Nanobody substitutions at the surface of ribosomal protein bS20

A lysine projects from a helix of the bacterial small ribosomal subunit protein bS20, a positive charge near a group of acidic side chains and valines. This surface is the target of a 117-residue nanobody. Every structure and binding outcome here comes from computation rather than experiment.

Target sequence: MANHKSAEKRNRQAQASRLRNKMNKTKMKTIIRKLDEAVVAGTADVAQDVLKEATSVIAKTASKGTIHKRNASRKISRLAKRVNKMTTAA

Starting nanobody: QLQLVESGGGLVQAGGSLRLSCTASGSPTMMGWFRQGPGKEREFVAYIFVRDGGTYYADSVKGRFTISRDNAKNTLYLQMNSLKSEDTAVYYCAAHVLERRRYYRVWGKGTRVTVSS

A model of the two together, with the target as the first chain:
């Protein structure tokens, strides 16, 4: 019979890690959605403020190990380009 | 078609307070306030995202204005405190709607706010 106490601890730790990563990814997805909404709505001032927040959230998600740092940099750069494009197209 | 009905504008002395209201007929995804002063372009004042209640403010009004929303009444508010003559403008309610994968923005007719010194 396996050690039930050690197995239960590992299961709780694995569940906690999965939940933490899901919450971090959800927070990142939420702020990216907000930026998309602001960009599509054509509100450049709101989009700039949301971009600042999104940059911070994405960078923090990478620092927590949920996504790679290069992936975070790519996401941030692409979002910044979208916001810049809306201000120049207006 | 979403419609916006604004109220609450008026004349107030500098340092005073005023509360604007805007009732929407529909299900907006974002609502906000813009203003246009004499001889100026329309400028952003404050926005609120309906889904999470997140608020965003122009630097010129941070700490003095508060945007809020009553979801049950579909009513947007702008509490304006410590008013300055520079706040004199026509204030416009705006709402954004997502229908059939397209965003569009609807404007109110505006309500005049005059701050006398």
């Amino acid at each position: 019979m396996a050690n039930h106490k050690s197995a239960e601890k590992r299961n709780r730790q694995a569940q906690a890690s999965r939940l933490r990563n899901k919450m971090n990814k959800t927070k990142m997805k939420t702020i990216i959605r907000k930026l998309d909404e602001a960009v599509v709505a054509g509100t450049a001032d709101v989009a700039q403020d949301v971009l600042k927040e999104a940059t911070s959230v994405i960078a923090k998600t990478a620092s927590k190990g949920t996504i790679h740092k290069r992936n975070a940099s790519r996401k941030i750069s692409r979002l910044a380009k979208r916001v810049n494009k809306m201000t120049t197209a207006a | 078609q979403l419609q916006l009905v604004e109220s609450g504008g008026g004349l107030v002395q500098a340092g005073g307070s005023l509360r604007l209201s805007c009732t929407a007929s529909g299900s907006p995804t974002m609502m906000g306030w813009f203003r246009q002063g004499p001889g100026k372009e329309r400028e952003f004042v404050a926005y609120i995202f309906v889904r999470d209640g997140g608020t965003y403010y122009a630097d010129s009004v941070k700490g003095r204005f508060t945007i809020s929303r009553d979801n049950a009444k579909n009513t947007l508010y702008l509490q304006m405190n410590s008013l300055k003559s520079e706040d004199t403008a026509v204030y416009y309610c705006a709402a954004h709607v997502l229908e059939r994968r397209r965003y569009y923005r609807v404007w109110g007719k505006g309500t005049r706010v005059t701050v006398s010194s």

Numbering is sequential along each chain, with no antibody scheme. The lysine is target K34, and at the start it meets binder F49, D52 and Y56. Substitutions are always in the binder, and each trial is compared with the parent sequence, the best design so far.

Does P28A/Y103W reduce binding to the target? No, predicted binding holds, and the parent sequence is kept. Binder position 28 makes no steady contact either way. W103 loses the tyrosine's hydrogen bond to target E37 but still lies against E37 and V40, which suggests that this bond is dispensable.

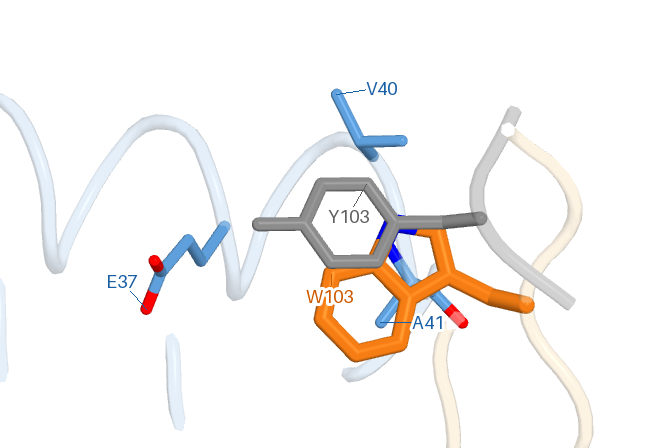
Y103W is shown with the old side chain gray, the new one orange, and target E37, V40 and A41 blue. The close-ups each come from a single predicted structure, whose polar contacts are dashed; some don't hold up in repeat predictions, and the text doesn't count them.

If you tried F49V/Y56K/R105N, what would you anticipate? A decline in predicted binding, with no reliable placement of the nanobody. Binder F49 had covered target K34, V46 and V50, Y56 had hydrogen-bonded to target K34 and E53, and R105 had only grazed the surface. Valine may be too short, and lysine may repel K34.

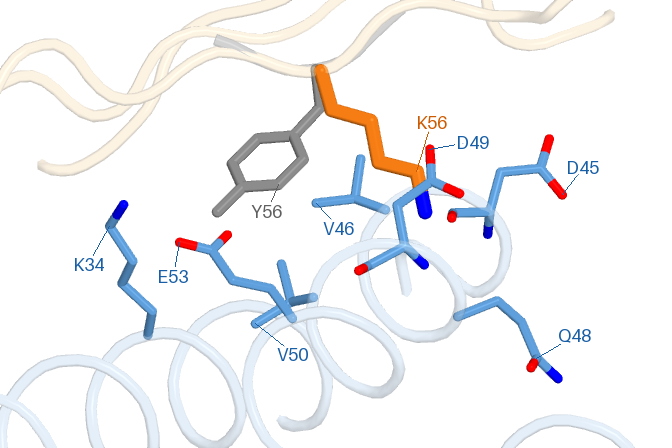
Y56K is overlaid on the parent pose near target K34, D49 and E53.

What happens when the binder carries F49G/H96Y? Binding is predicted to deteriorate. Glycine removes the ring lying over target V46 and V50, while tyrosine replaces a histidine that hydrogen-bonds to the backbone of target A41. Either loss could matter, and the model is too uncertain to separate them.

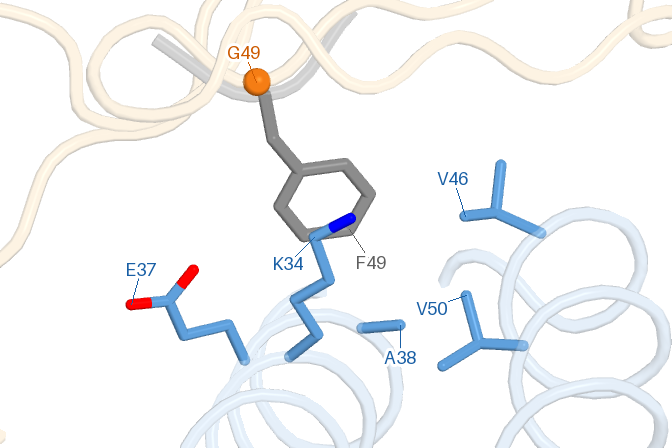
F49G is overlaid on the parent pose near target K34, V46 and V50.

Does the nanobody bind better with R51W/D52W/G54W? No, it is predicted to bind worse, and it finds no dependable pose. Binder R51 no longer brings a like charge to target R33, but the salt bridge from D52 to target K34 goes too. So much tryptophan may also crowd this short loop.

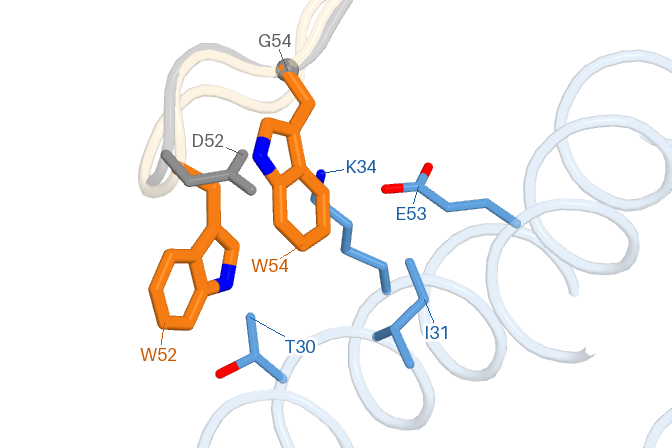
D52W/G54W is overlaid on the parent pose near target T30, I31 and K34.

Does R51E/D52W/R105W reduce binding? Yes, predicted binding falls. Glutamate at binder position 51 could in principle attract target R33, but tryptophan again removes the acidic partner of target K34. That loss or the added bulk may outweigh any gain, though no trustworthy structure confirms it.

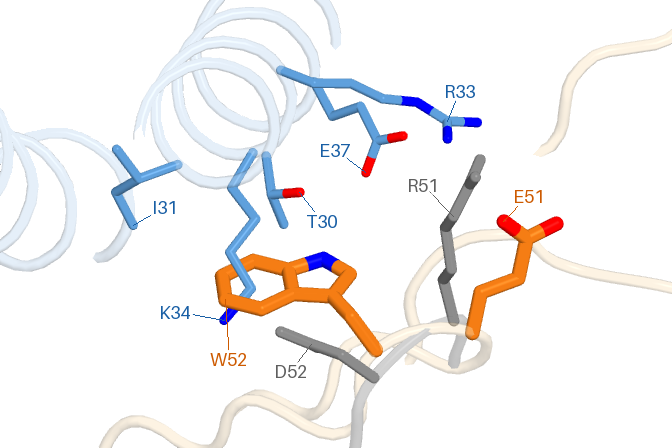
R51E/D52W is overlaid on the parent pose near target R33, K34 and E37.

What would you expect from Y47S/R51Y/Y56R? A decline in computed binding, with the pose left uncertain. Serine probably cannot cover target T43 and V46 as binder Y47 does, and arginine at 56 would bring a positive charge toward target K34. The effect of a tyrosine beside target R33 cannot be separated out.

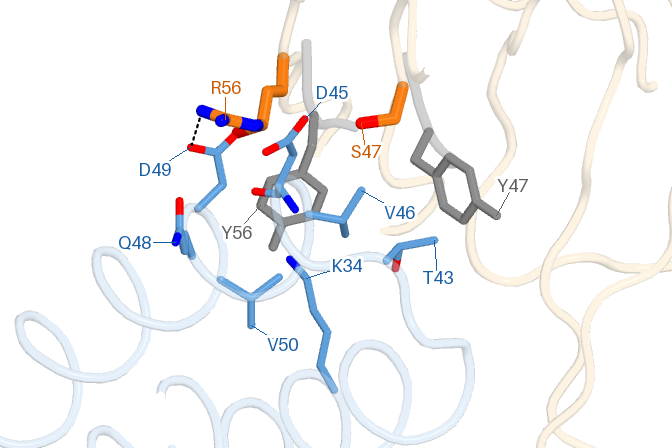
Y47S/Y56R is shown with target K34, T43, V46 and D49.

What happens to binding with M30Q/Y56I? It probably deteriorates, according to the prediction. Binder M30 had rested against target E37, and where glutamine would sit is unresolved. Isoleucine is hydrophobic but cannot reproduce the hydrogen bonds from Y56 to target K34 and E53, a plausible cost.

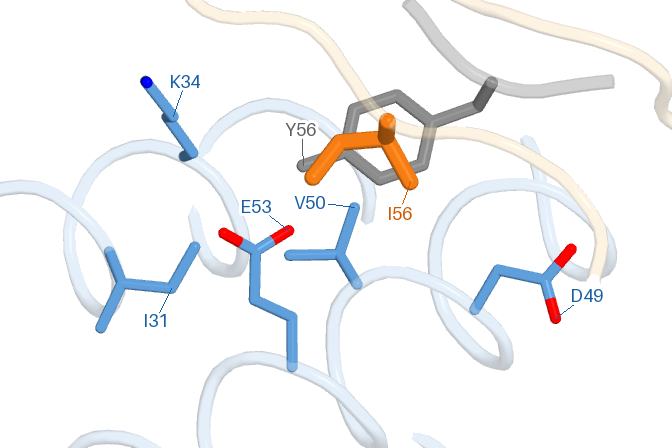
Y56I is shown with target K34, V50 and E53.

Is binding better with M30K/Y56D/H96R? No, it is predicted to be worse, and no clear pose emerges. Lysine near target E37 and aspartate near target K34 look complementary. However, aspartate gives up the ring that lay against target D49 and V50 and may be repelled by D49 and E53, while arginine may fit poorly at target A41.

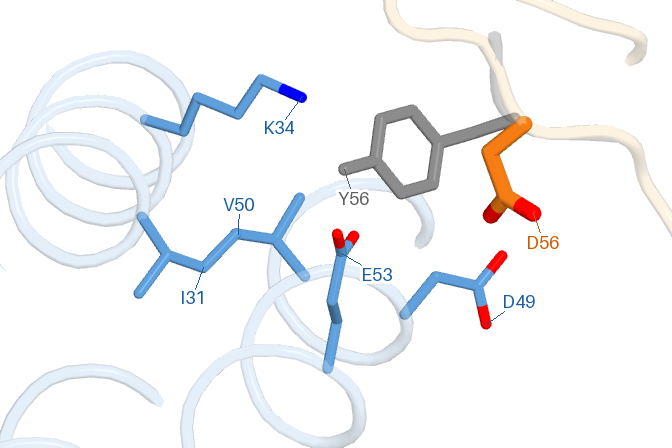
Y56D is overlaid on the parent pose near target K34, D49 and E53.

Does M30Y/G54S weaken binding? Yes, the prediction is weaker. A rigid ring may fit against target E37 less easily than flexible methionine, whereas binder G54 had only brushed target K34. Without a reliable pose, the contacts do not settle the cause.

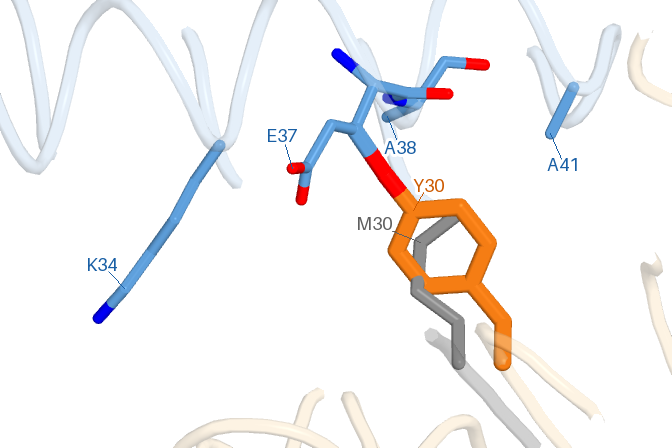
M30Y is shown with target K34, E37 and A41.

If you tried T29D/F49L/E99A, what outcome would you anticipate? A predicted decline. Binder T29 and E99 have no steady target contacts, so suspicion falls on leucine, which may not match the flat F49 ring against target K34, V46 and V50. The placement is uncertain, and indirect effects of the charge changes remain possible.

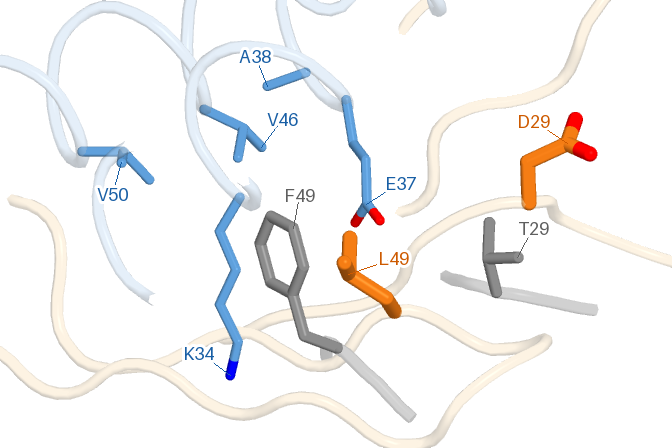
T29D/F49L is shown with target K34, E37, V46 and V50.

What happens when the binder carries F49Y/R51Q? Predicted binding stays about level, so the starting design remains the parent sequence. Binder Y49 hydrogen-bonds to the backbone of target K34 and leans on K34 and E37 in place of the valines, while Q51 leaves target R33. Binder T29 gains a hydrogen bond to E37 and R105 settles against target A41, but Y56 loses its bond to K34. Gains and losses seem to cancel.

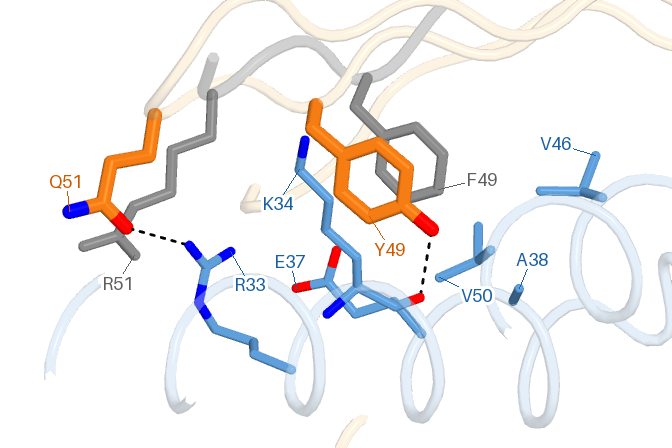
F49Y/R51Q is shown with target R33, K34, E37 and V46.

Does the nanobody bind better with D52F/Y103W/R105L? No, modelled binding is worse, and the pose is doubtful. Y103W was tolerated earlier, and binder R105 only skims target A41 to T43. Losing the salt bridge between binder D52 and target K34 is the likelier cause, though it is not isolated.

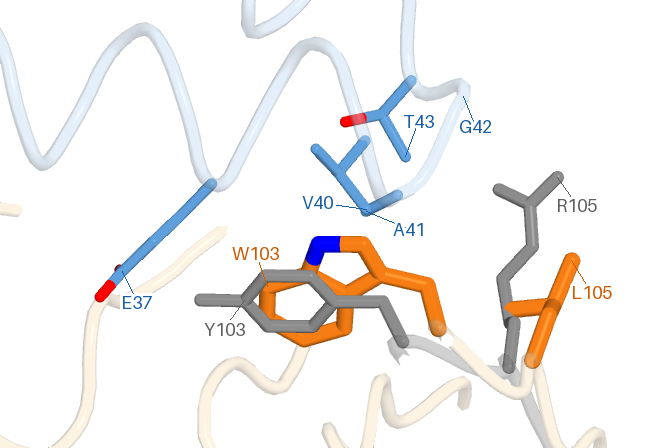
Y103W/R105L is overlaid on the parent pose near target E37, V40, A41 and T43.

Does T29K/M30N reduce binding? No, it increases predicted binding, and both substitutions enter the parent sequence. Binder N30 hydrogen-bonds to target E37, where methionine had only rested, and an amide plausibly suits that carboxylate better. K29 makes no steady contact, although its charge might help at a distance. Elsewhere, binder R51 gains a salt bridge to E37, D52 and Y56 add packing against target K34 and E53 respectively, and Y47 loses touch with target T43.

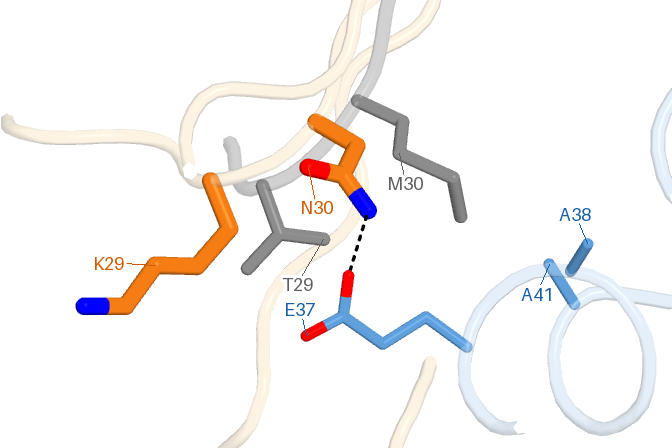
T29K/M30N is shown with target E37, A38 and A41.

What would you anticipate from F49N/R51Q/R105F? A large decline in predicted binding, with no credible pose. The binder loses its ring over the target valines, its new salt bridge to target E37, and the hydrogen bond that R105 now makes to the backbone of target A41. Polar asparagine seems a poor match for the valines.

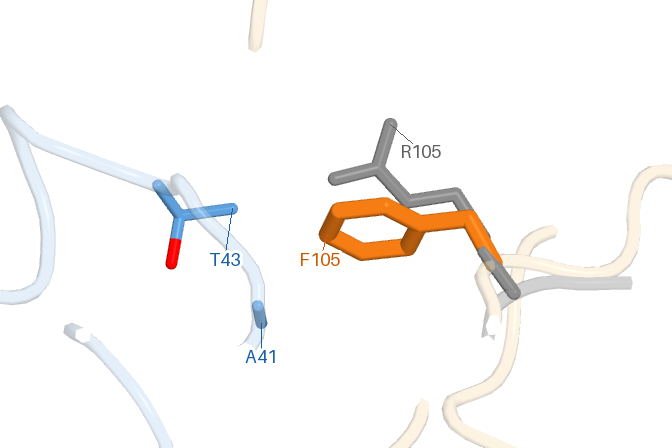
R105F is overlaid on the parent pose near target A41 and T43.

What happens to binding with F49E/Y56A? It is predicted to deteriorate sharply, and the nanobody cannot be placed reliably. Both rings around target K34 and V50 disappear, along with the tyrosine's hydrogen bonds. Glutamate would also put a charge against the target valines, which is probably costly.

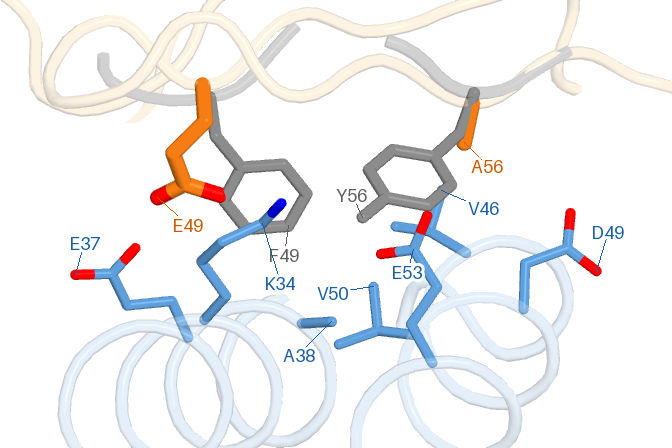
F49E/Y56A is overlaid on the parent pose near target K34, V46, V50 and E53.

Is binding better with G54S/H96D/R105K? Yes, it is predicted to be better, and all three are carried forward. Binder S54 hydrogen-bonds to target K34, using a hydroxyl that glycine lacks. K105 trades arginine's backbone bond at target A41 for packing there and a hydrogen bond to target T43, which binder Y47 also touches again. D96 has less contact with A41 than histidine had, so the new hydrogen bonds may explain the gain. G54S also appeared in a losing trial with M30Y, so its companions or the parent sequence probably made the difference.

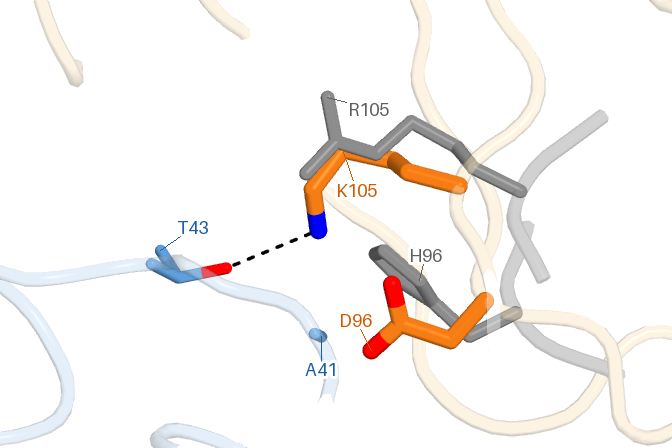
H96D/R105K is shown with target A41 and T43.

Does D52E/Y103I reduce binding? No, predicted binding increases, and the pair joins the parent sequence. The longer acid at binder position 52 moves its salt bridge from target K34 to R33 and lies against target T30 and K34, perhaps offsetting the repulsion between R33 and binder R51. I103 keeps the tyrosine's contacts with target E37, V40 and A41, suggesting that a ring is unnecessary. Binder D96 takes over from K105 against A41, while R51 loses its packing on R33 and its salt bridge to E37. Neither substitution can be credited alone.

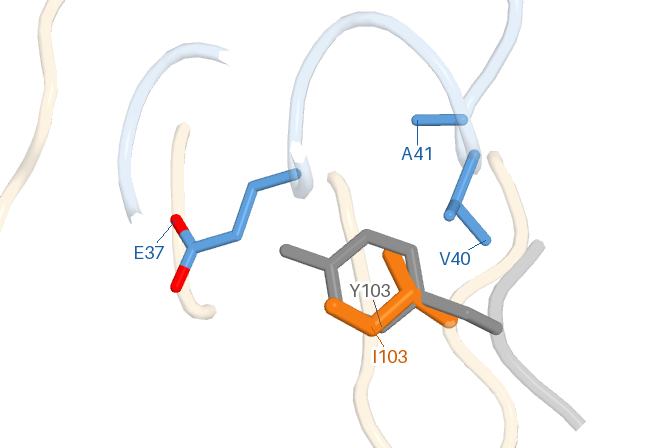
Y103I is shown with target E37, V40 and A41.

If you tried N30T/Y56W, what would you expect? A steep decline in predicted binding, with no settled pose, so neither is kept. Threonine may be too short to reach target E37 as binder N30 does. Tryptophan is aromatic but bulkier than tyrosine, and lacks the hydroxyl suited to bonding with target K34 and E53.

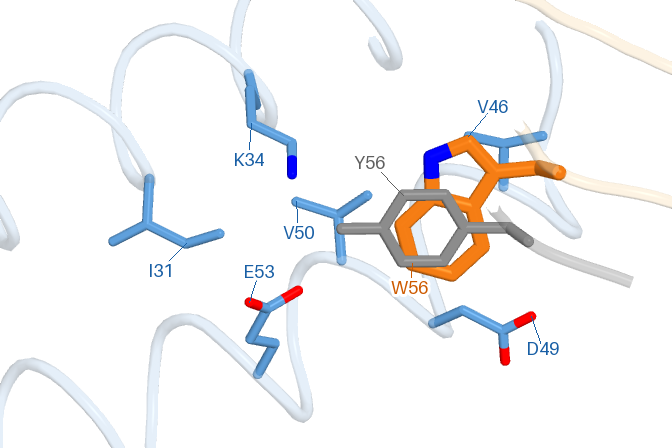
Y56W is shown with target K34, D49, V50 and E53.

The best design overall carries T29K/M30N/D52E/G54S/H96D/Y103I/R105K. It is predicted to bind far better than the start, and its interface is modelled with confidence.

Final sequence: QLQLVESGGGLVQAGGSLRLSCTASGSPKNMGWFRQGPGKEREFVAYIFVREGSTYYADSVKGRFTISRDNAKNTLYLQMNSLKSEDTAVYYCAADVLERRRIYKVWGKGTRVTVSS

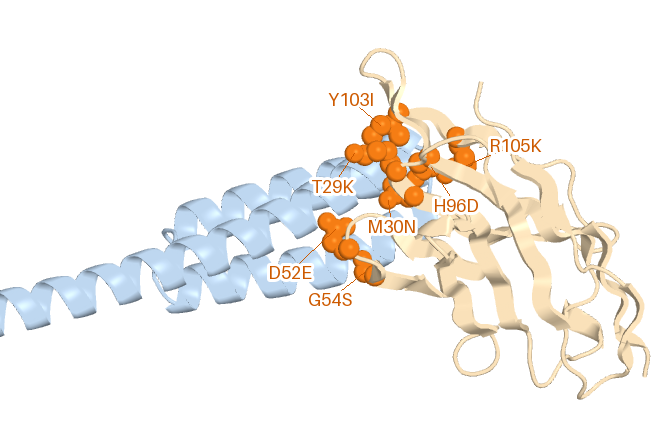
The final complex shows the target in pale blue and the binder in pale orange, with side chains that differ from the start as orange spheres.

The predictions favor an aromatic center on the binder: F49 over target K34, V46 and V50, and Y56 hydrogen-bonding to target K34 and E53. Binder F44 and Y47 extend the cover around V46. Every trial replacing Y56 fares worse, and only tyrosine is tolerated at 49, although all these trials include other substitutions.

Around that center, the predictions favor matched polar partners: asparagine at binder position 30 for target E37, an acid at 52 for target R33 or K34, serine at 54 for K34, and lysine at 105 for target T43. Binder position 103 appears to need only hydrophobic bulk against target V40 and its neighbors. The models disfavor combinations that strip out the central rings, put a charge at 49 or 56, or replace the acid at 52 with a large aromatic side chain.